A helical surface that mixes isoleucine and methionine with lysine and arginine poses a double problem: a binder has to cover the nonpolar side chains while accommodating the positive charges beside them. The target here, a conserved domain protein from Bacteroidales, presented such a site.

Target sequence, possibly one domain of the protein: MLDFSNTMNNHHFALNDVELRILQPVFLEFHAKTGLSIDEYGDTRLIPQNLELLINLANDYIKTLDKQSMKIVIEFIKNLRPMIIDKNTIWVSGD

Starting minibinder, 63 residues: SRAKRIIKILRKIAKSLGEKYYELAENILDYFKEEYGADDDEEKLEKYALEAAEFFIDVILSN

Modelled complex:
Amino acid sequence: MLDFSNTMNNHHFALNDVELRILQPVFLEFHAKTGLSIDEYGDTRLIPQNLELLINLANDYIKTLDKQSMKIVIEFIKNLRPMIIDKNTIWVSGD
Amino acid sequence: SRAKRIIKILRKIAKSLGEKYYELAENILDYFKEEYGADDDEEKLEKYALEAAEFFIDVILSN
């Protein structure tokens, strides 16, 4: 399970193993562009610019997916948007 | 209803952009329809339609 939360503790969501598998191409491309790893084994700090990149990568990725995978990516983007508006640091915590 | 009108406009726009975008718009609409459920509240139905339209626009503007 991978937790996304802001430092003000007013936004939070998590990805289960299936969601992580579907989103893996987004996280791999994110790593290629930033050097930051988003995986279930570590902790990562994201600034709002990182979240904007994640959403842009997810928006490109979603155009290639089947219906069931699209729903997972739609929910991911929907959950990330409020975190960008707050302009706070986001913690991504593996377990 | 306003919700139905918003959905018709969204579908028309998506269809004009191509079959891939029409399929994307339908999947986005389906997601937000399921999230709001069988709620009979007209305001919530309108919000689902508006959220789906905004989401779709954000996706097609990303490049």
């Amino acid at each position: 399970m991978l937790d996304f939360s802001n430092t003000m503790n007013n936004h939070h969501f998590a990805l289960n193993d299936v969601e992580l598998r579907i989103l893996q191409p987004v996280f791999l491309e994110f790593h290629a562009k930033t050097g930051l790893s988003i995986d279930e084994y570590g902790d990562t700090r994201l600034i709002p610019q990182n979240l904007e990149l994640l959403i842009n990568l997810a928006n490109d990725y979603i155009k290639t997916l089947d219906k069931q995978s699209m729903k997972i990516v739609i929910e991911f983007i929907k959950n990330l948007r409020p975190m960008i508006i707050d302009k706070n640091t986001i913690w991504v915590s593996g377990d | 209803s306003r919700a139905k009108r918003i959905i018709k406009i969204l579908r028309k726009i998506a269809k004009s952009l191509g079959e891939k975008y029409y399929e994307l718009a339908e999947n986005i609409l389906d997601y937000f329809k399921e999230e709001y459920g069988a709620d009979d509240d007209e305001e919530k139905l309108e919000k689902y339609a508006l959220e789906a339209a905004e989401f779709f626009i954000d996706v097609i503007l990303s490049n």

All structures and changes in binding were computed, and none was measured in the laboratory.

In the starting model, binder Leu24, Ile28 and Tyr31 on helix 2, together with Phe55 on helix 3, covered target Ile62, Met70, Ile74 and Ile77. Around them, acidic binder residues paired with target Lys67, Lys71, Lys78 and Arg81. Each candidate was made from the best design so far, the incumbent, and compared with it.

## Candidate 1

Carrying Asn27Ala and Phe55Leu, the design was predicted to bind about as well as the incumbent. On helix 2, Ala27 kept the asparagine's contacts with target Lys67 and Met70. Leu55 still lay against target Ile74 and Ile77 but no longer reached Arg81. The smaller side chains apparently preserved enough packing, and the starting design stayed in place.

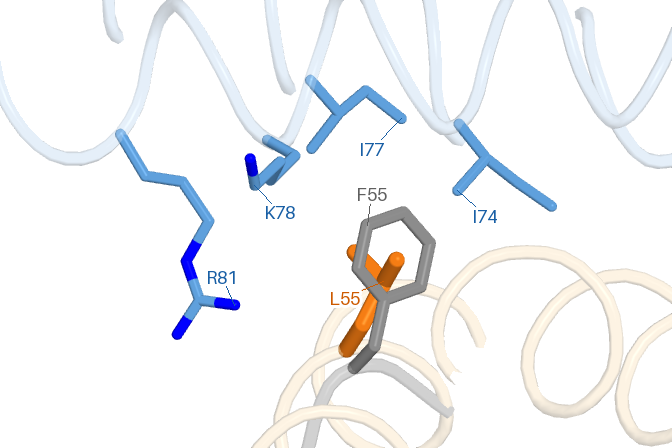
Phe55Leu, with the old side chain gray, the new one orange, and target Ile74, Ile77, Lys78 and Arg81 blue. Only one of the repeated predictions is pictured each time, with dashes for its possible hydrogen bonds; the text follows the consensus of the predictions, so the two can differ.

## Candidate 2

In the Asp30Glu variant, the modelled interaction with the target was preserved. Glutamate offered the same charge on a longer side chain and kept the salt bridge from helix 2 to target Lys67, although binder Asn27 lost contact with that lysine. The substitution was not adopted.

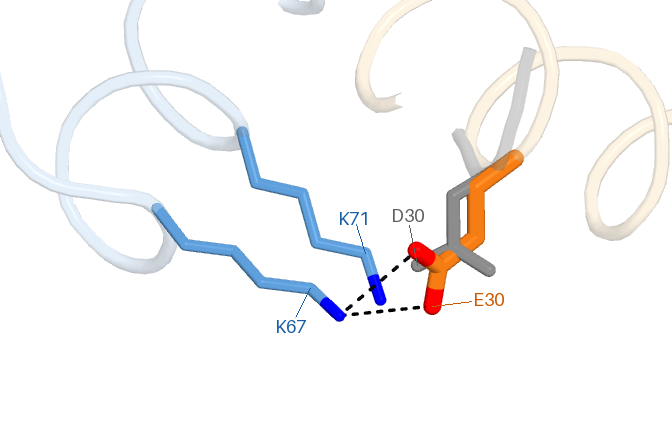
Asp30Glu beside target Lys67 and Lys71.

## Candidate 3

The combination of Ile28Thr, Tyr31Ser and Val59Glu was classed as strongly affinity-reducing in the prediction and was discarded. Previously, Ile28 had touched target Ile74, Tyr31 had covered Ile74, Glu75 and Lys78, and Val59 on helix 3 had met target Asn59 and Lys63. The variant could not be placed reliably on the target. Loss of nonpolar surface was a plausible cause, but no single substitution could be blamed.

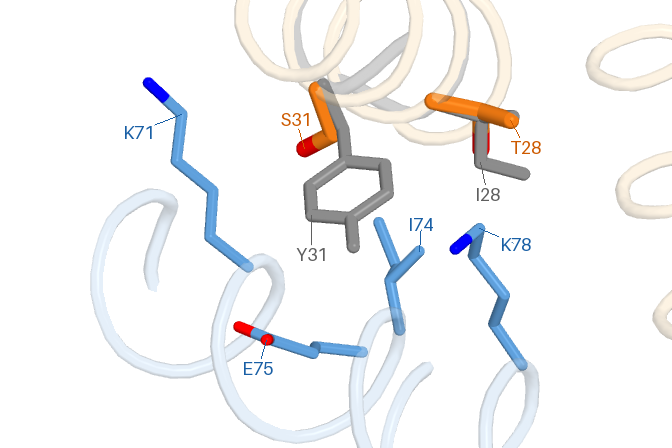
Tyr31Ser and Ile28Thr laid onto the incumbent's pose, with target Lys71, Ile74, Glu75 and Lys78.

## Candidate 4

With Ile28Val and Ser62Gln, the binder was expected to be about as strong as the incumbent, which was retained. Valine, one carbon smaller but still branched and nonpolar, maintained the contact with target Ile74. In the binder's terminal loop, Ser62 had rested on target Asn59 and hydrogen-bonded through its backbone to Lys63, whereas Gln62 hydrogen-bonded to Asn59. Binder Tyr21 and Glu23 also picked up contacts with target Lys63 and Met70, respectively.

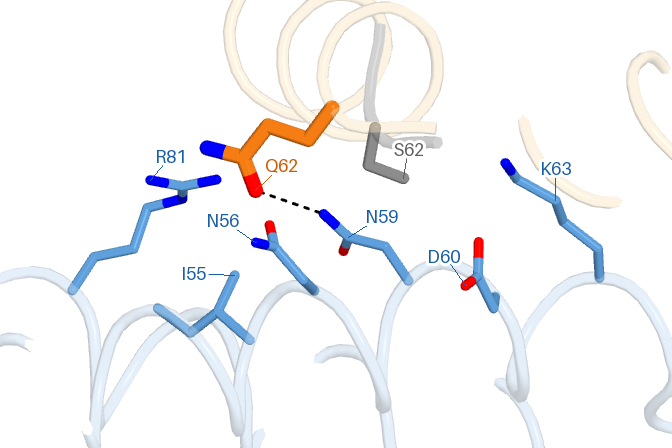
Ser62Gln among target residues including Asn59, Asp60 and Lys63.

## Candidate 5

In the Asn27Val variant, the predicted interaction was greatly strengthened. Asparagine had touched target Lys67 and Met70, and valine extended this to Lys71 and Ile74. Binder Lys20, Glu23 and Asp58 also gained packing against target Met70, Lys67 and Arg81, respectively.

Lysine carries its charge at the end of a hydrocarbon stem, so a patch lined with lysines can suit a nonpolar partner. Valine probably filled this one better than polar asparagine or the smaller alanine tried earlier. This candidate became the incumbent.

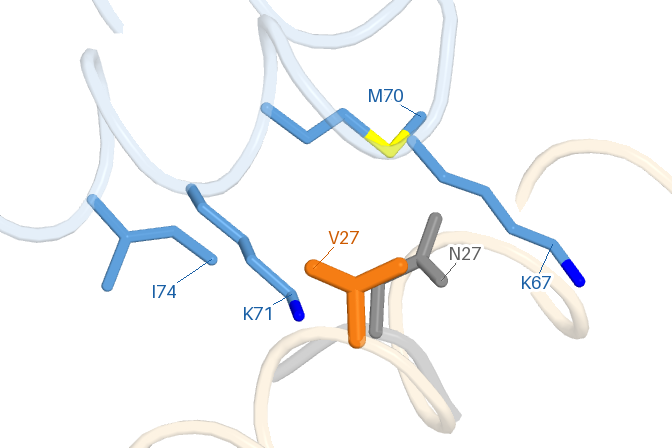
Asn27Val with target Lys67, Met70, Lys71 and Ile74.

## Candidate 6

The Asp58Leu and Val59Gln pair, both on helix 3, was computed to be affinity-reducing and was dropped. Leu58 still touched target Arg81 but could not form the aspartate's salt bridge, and position 59 exchanged target Asn59 for Ile77. Binder Lys20 and Leu24 also came away from target Met70. New contacts, including a salt bridge from binder Glu34 to target Lys71, evidently did not compensate.

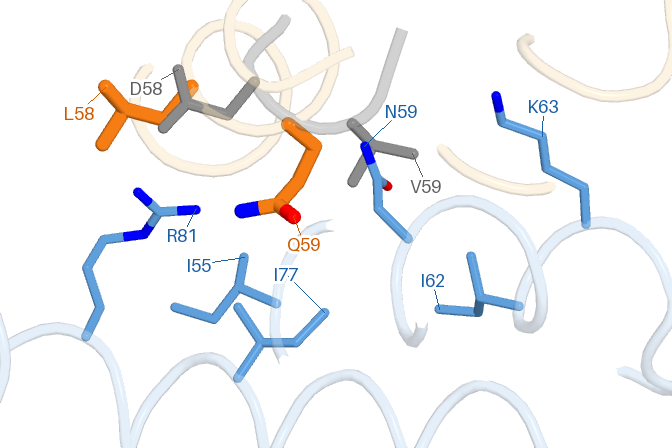
Val59Gln and Asp58Leu near target residues including Asn59, Ile77 and Arg81.

## Candidate 7

Carrying Glu23Met, Ile28Gly and Val59His, the binder was predicted to be far weaker than the incumbent. The original residues had contacted target Lys67, Ile74 and Asn59, respectively, and no dependable arrangement emerged for their replacements. Glycine removes a packing side chain and tends to destabilize helices, making it a reasonable suspect, though its effect was not isolated. None of the substitutions was kept.

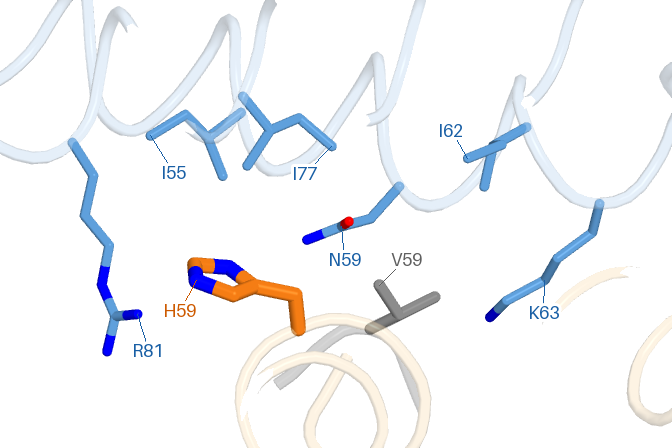
Val59His with surrounding target residues including Asn59, Ile62 and Lys63.

## Candidate 8

In the variant combining Val27Phe, Asp58Gly and Ser62Gln, the modelled interaction was greatly weakened. The substitutions replaced the valine lying on target Lys67, Met70, Lys71 and Ile74, the aspartate paired with Arg81, and the serine touching Asn59. The new complex was too uncertain for its contacts to be read. Crowding by phenylalanine or loss of the salt bridge could have contributed, and the incumbent stood.

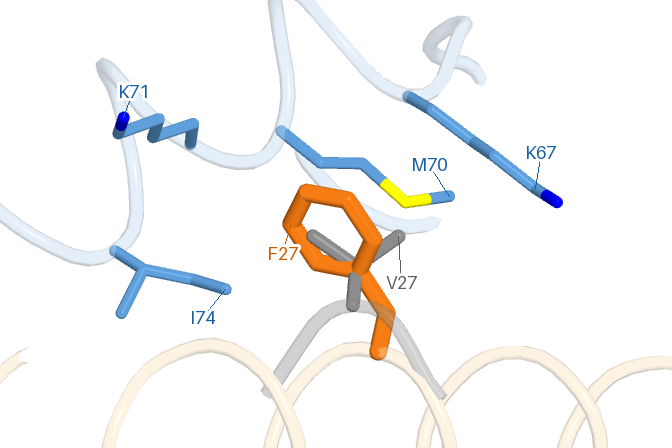
Val27Phe alongside target Lys67, Met70, Lys71 and Ile74.

## Candidate 9

For Lys20Glu with Val59Ile, the predicted classification was affinity-reducing. On helix 2, Lys20 had lain against target Lys63 and Met70 and hydrogen-bonded to the backbone of Leu65, whereas Glu20 made no lasting contact. Ile59 kept the valine's contact with target Asn59, while binder Val27 lost target Ile74. The contacts pointed toward position 20, suggesting that an acid need not help merely because the target site is basic. The pair was set aside.

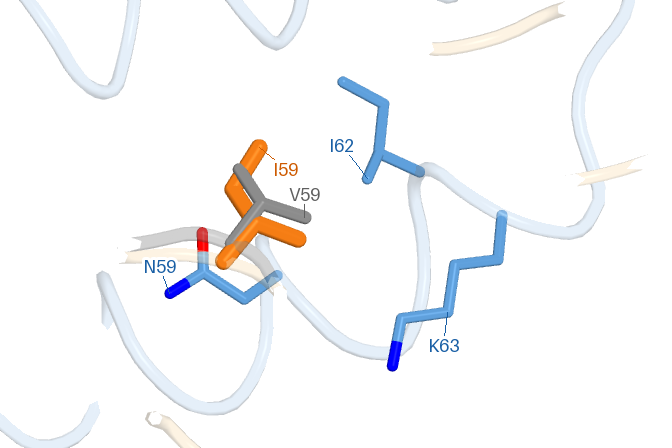
Val59Ile next to target Asn59, Ile62 and Lys63.

## Candidate 10

With Asp30Trp, Phe32Asp and Phe55Leu, the design was expected to bind far more weakly and was rejected. In the incumbent, Asp30 had paired with target Lys71, Phe32 on helix 2 had touched target Lys78, and Phe55 had covered target Ile74, Ile77 and Arg81. The variant had no trustworthy binding geometry. Since Phe55Leu had been tolerated in candidate 1, the other two substitutions seemed likelier causes.

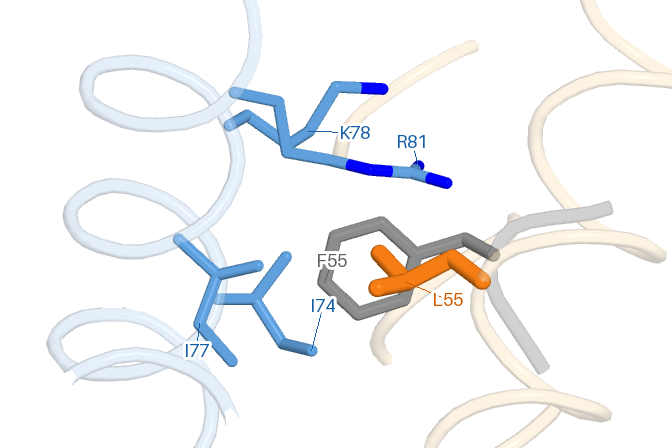
Phe55Leu facing target Ile74, Ile77, Lys78 and Arg81.

## Candidate 11

In the Ile28Phe and Ser62Glu variant, the computed interaction was much weaker. Phe28 kept target Ile74 and also reached Ile62, but Glu62 lost the serine's hold on target Asn59. Binder Phe55 gained target Lys78, while binder Asp58 lost its packing on Arg81. The larger ring may have disturbed the fit despite its wider reach, or the loop change may have been costly. Neither was carried forward.

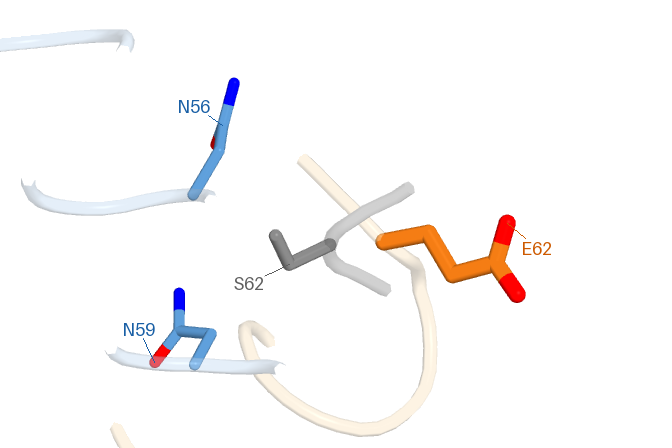
Ser62Glu with target Asn56 and Asn59.

## Candidate 12

Ile9Thr was classed as affinity-neutral in the prediction. This position lay on binder helix 1, and neither side chain made a persistent contact with the target, which probably explained why the added polarity mattered so little. The incumbent was unchanged.

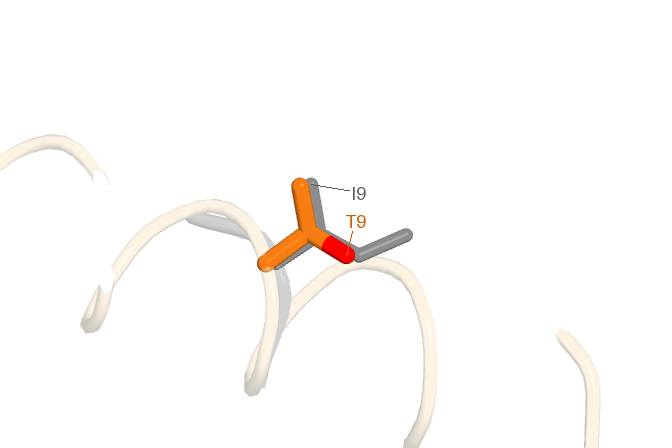
Ile9Thr, with no target residue near enough to be drawn.

## Candidate 13

Carrying Leu24Ile, Asp30Glu and Phe55Leu, the binder was predicted to be stronger than the incumbent. Ile24 kept target Ile62 and Met70 and added Lys63. Glu30 preserved the salt bridge to target Lys71, and Leu55 held target Ile74 and Ile77 while releasing Arg81.

Elsewhere, binder Ser62 gained packing and a hydrogen bond to the backbone of target Asp60. Binder Glu23 replaced Lys20 against target Met70, and binder Val27 lost target Ile74. Branching closer to the backbone at position 24 may have improved the fit, but the gain could be assigned only to the set. All three substitutions entered the new incumbent.

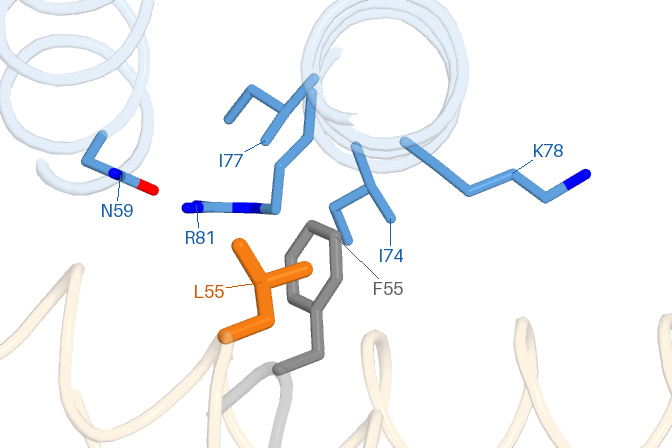
Phe55Leu amid target Asn59, Ile74, Ile77, Lys78 and Arg81.

## Candidate 14

In the Tyr31Arg variant, the predicted interaction was greatly weakened. The tyrosine had spread across target Ile74, Glu75 and Lys78, and with arginine the binder could no longer be positioned with confidence. As a lone substitution, this showed that position 31 itself was sensitive. Arginine probably lacked the ring's broad packing surface and brought an unfavorable charge toward the target's lysines. Tyrosine was retained.

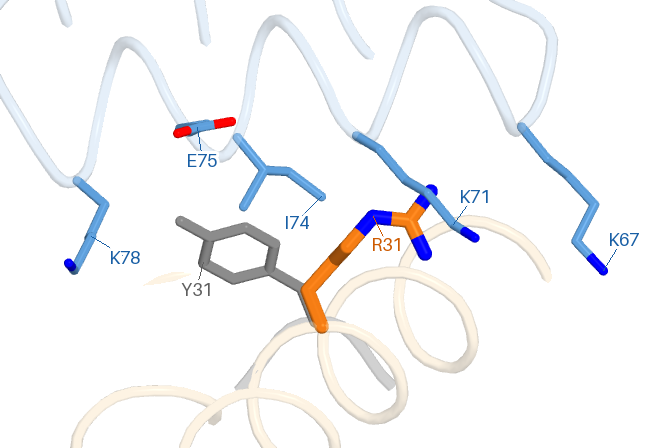
Tyr31Arg laid onto the incumbent's pose, with target Lys67, Lys71, Ile74, Glu75 and Lys78.

## Candidate 15

For Glu54Asp, the computed classification was affinity-neutral. Both acids only grazed target Arg81 from helix 3, so shortening the side chain presumably had little to disrupt. Binder Tyr21 gained a contact with target Lys63, but the substitution was not taken up.

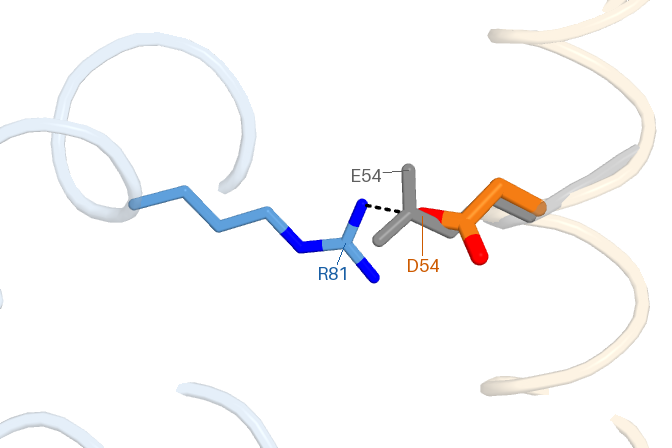
Glu54Asp and target Arg81.

## Candidate 16

With Val59Met, the binder was expected to be far weaker than the incumbent. Valine had nestled against target Asn59 and Lys63, with a hydrogen bond from its own backbone to that lysine. Methionine kept Asn59 and reached Ile62 but lost both interactions with Lys63. Despite some new contacts along helix 2, binder Ile24, Glu35 and Leu55 lost packing on target Lys63, Lys78 and Ile74, respectively. The longer side chain seemed to shift the interface, and valine stayed.

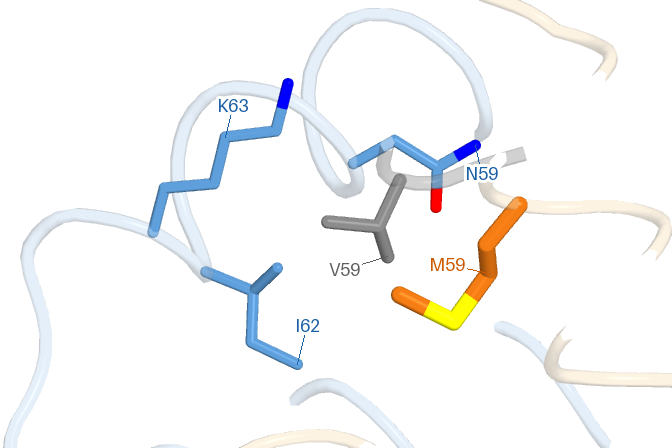
Val59Met beside target Asn59, Ile62 and Lys63.

## Candidate 17

In the Glu35Tyr and Leu55Glu variant, the modelled interaction was strengthened. On helix 2, Tyr35 still lay against target Lys78 but gave up the glutamate's salt bridge, and binder Glu51 now paired with that lysine. Glu55 traded the leucine's packing on target Ile74 and Ile77 for a salt bridge to Arg81. A ring against the lysine, with acids meeting both positive charges, plausibly suited this edge of the site. Neither substitution was tested alone, and both were kept.

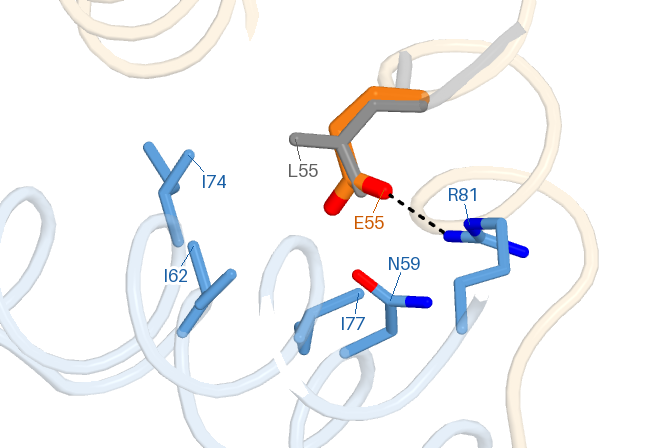
Leu55Glu with target Asn59, Ile62, Ile74, Ile77 and Arg81.

## The resulting design

Candidate 17 was the best overall and was predicted to bind far better than the starting design. It carried Leu24Ile, Asn27Val, Asp30Glu, Glu35Tyr and Phe55Glu, the last by way of leucine.

Final sequence: SRAKRIIKILRKIAKSLGEKYYEIAEVILEYFKEYYGADDDEEKLEKYALEAAEEFIDVILSN

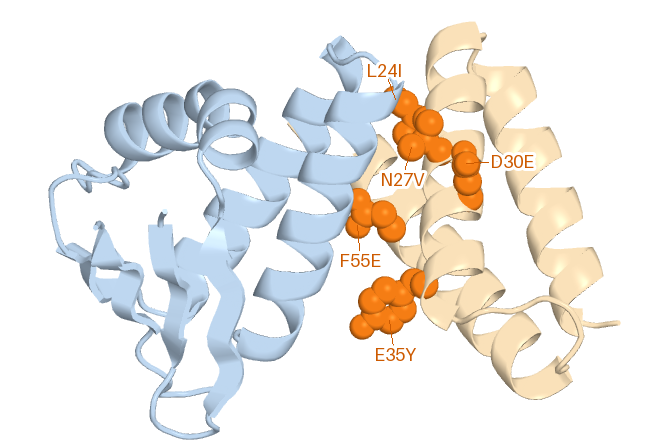
The final complex, with the target pale blue, the binder pale orange and side chains that differ from the start as orange spheres.

## What the predictions favored

The predictions favored a largely nonpolar face on binder helix 2, with Ile24, Val27 and Ile28 over target Ile62, Met70 and Ile74, and the Tyr31 ring extending toward target Lys78. Single substitutions supported valine over asparagine at 27, tyrosine over arginine at 31, and valine over methionine at 59. Around this core, the best design placed acids at binder positions 30, 51, 55 and 58 to meet target Lys71, Lys78 and Arg81, with binder Phe32 and Tyr35 against Lys78. Binder Lys20 and Ser62 supplied hydrogen bonds to the target's backbone.

The clearest things to avoid were arginine at 31 and methionine at 59. Every other replacement of Val59 also came with weaker predicted binding, as did glycine, threonine or phenylalanine at 28, phenylalanine at 27, and removal of Lys20, Phe32 or Asp58, though always alongside other substitutions. Overall, the models preferred compact branched side chains and a tyrosine on the target's nonpolar patch, with acids placed where they could reach a particular lysine or arginine.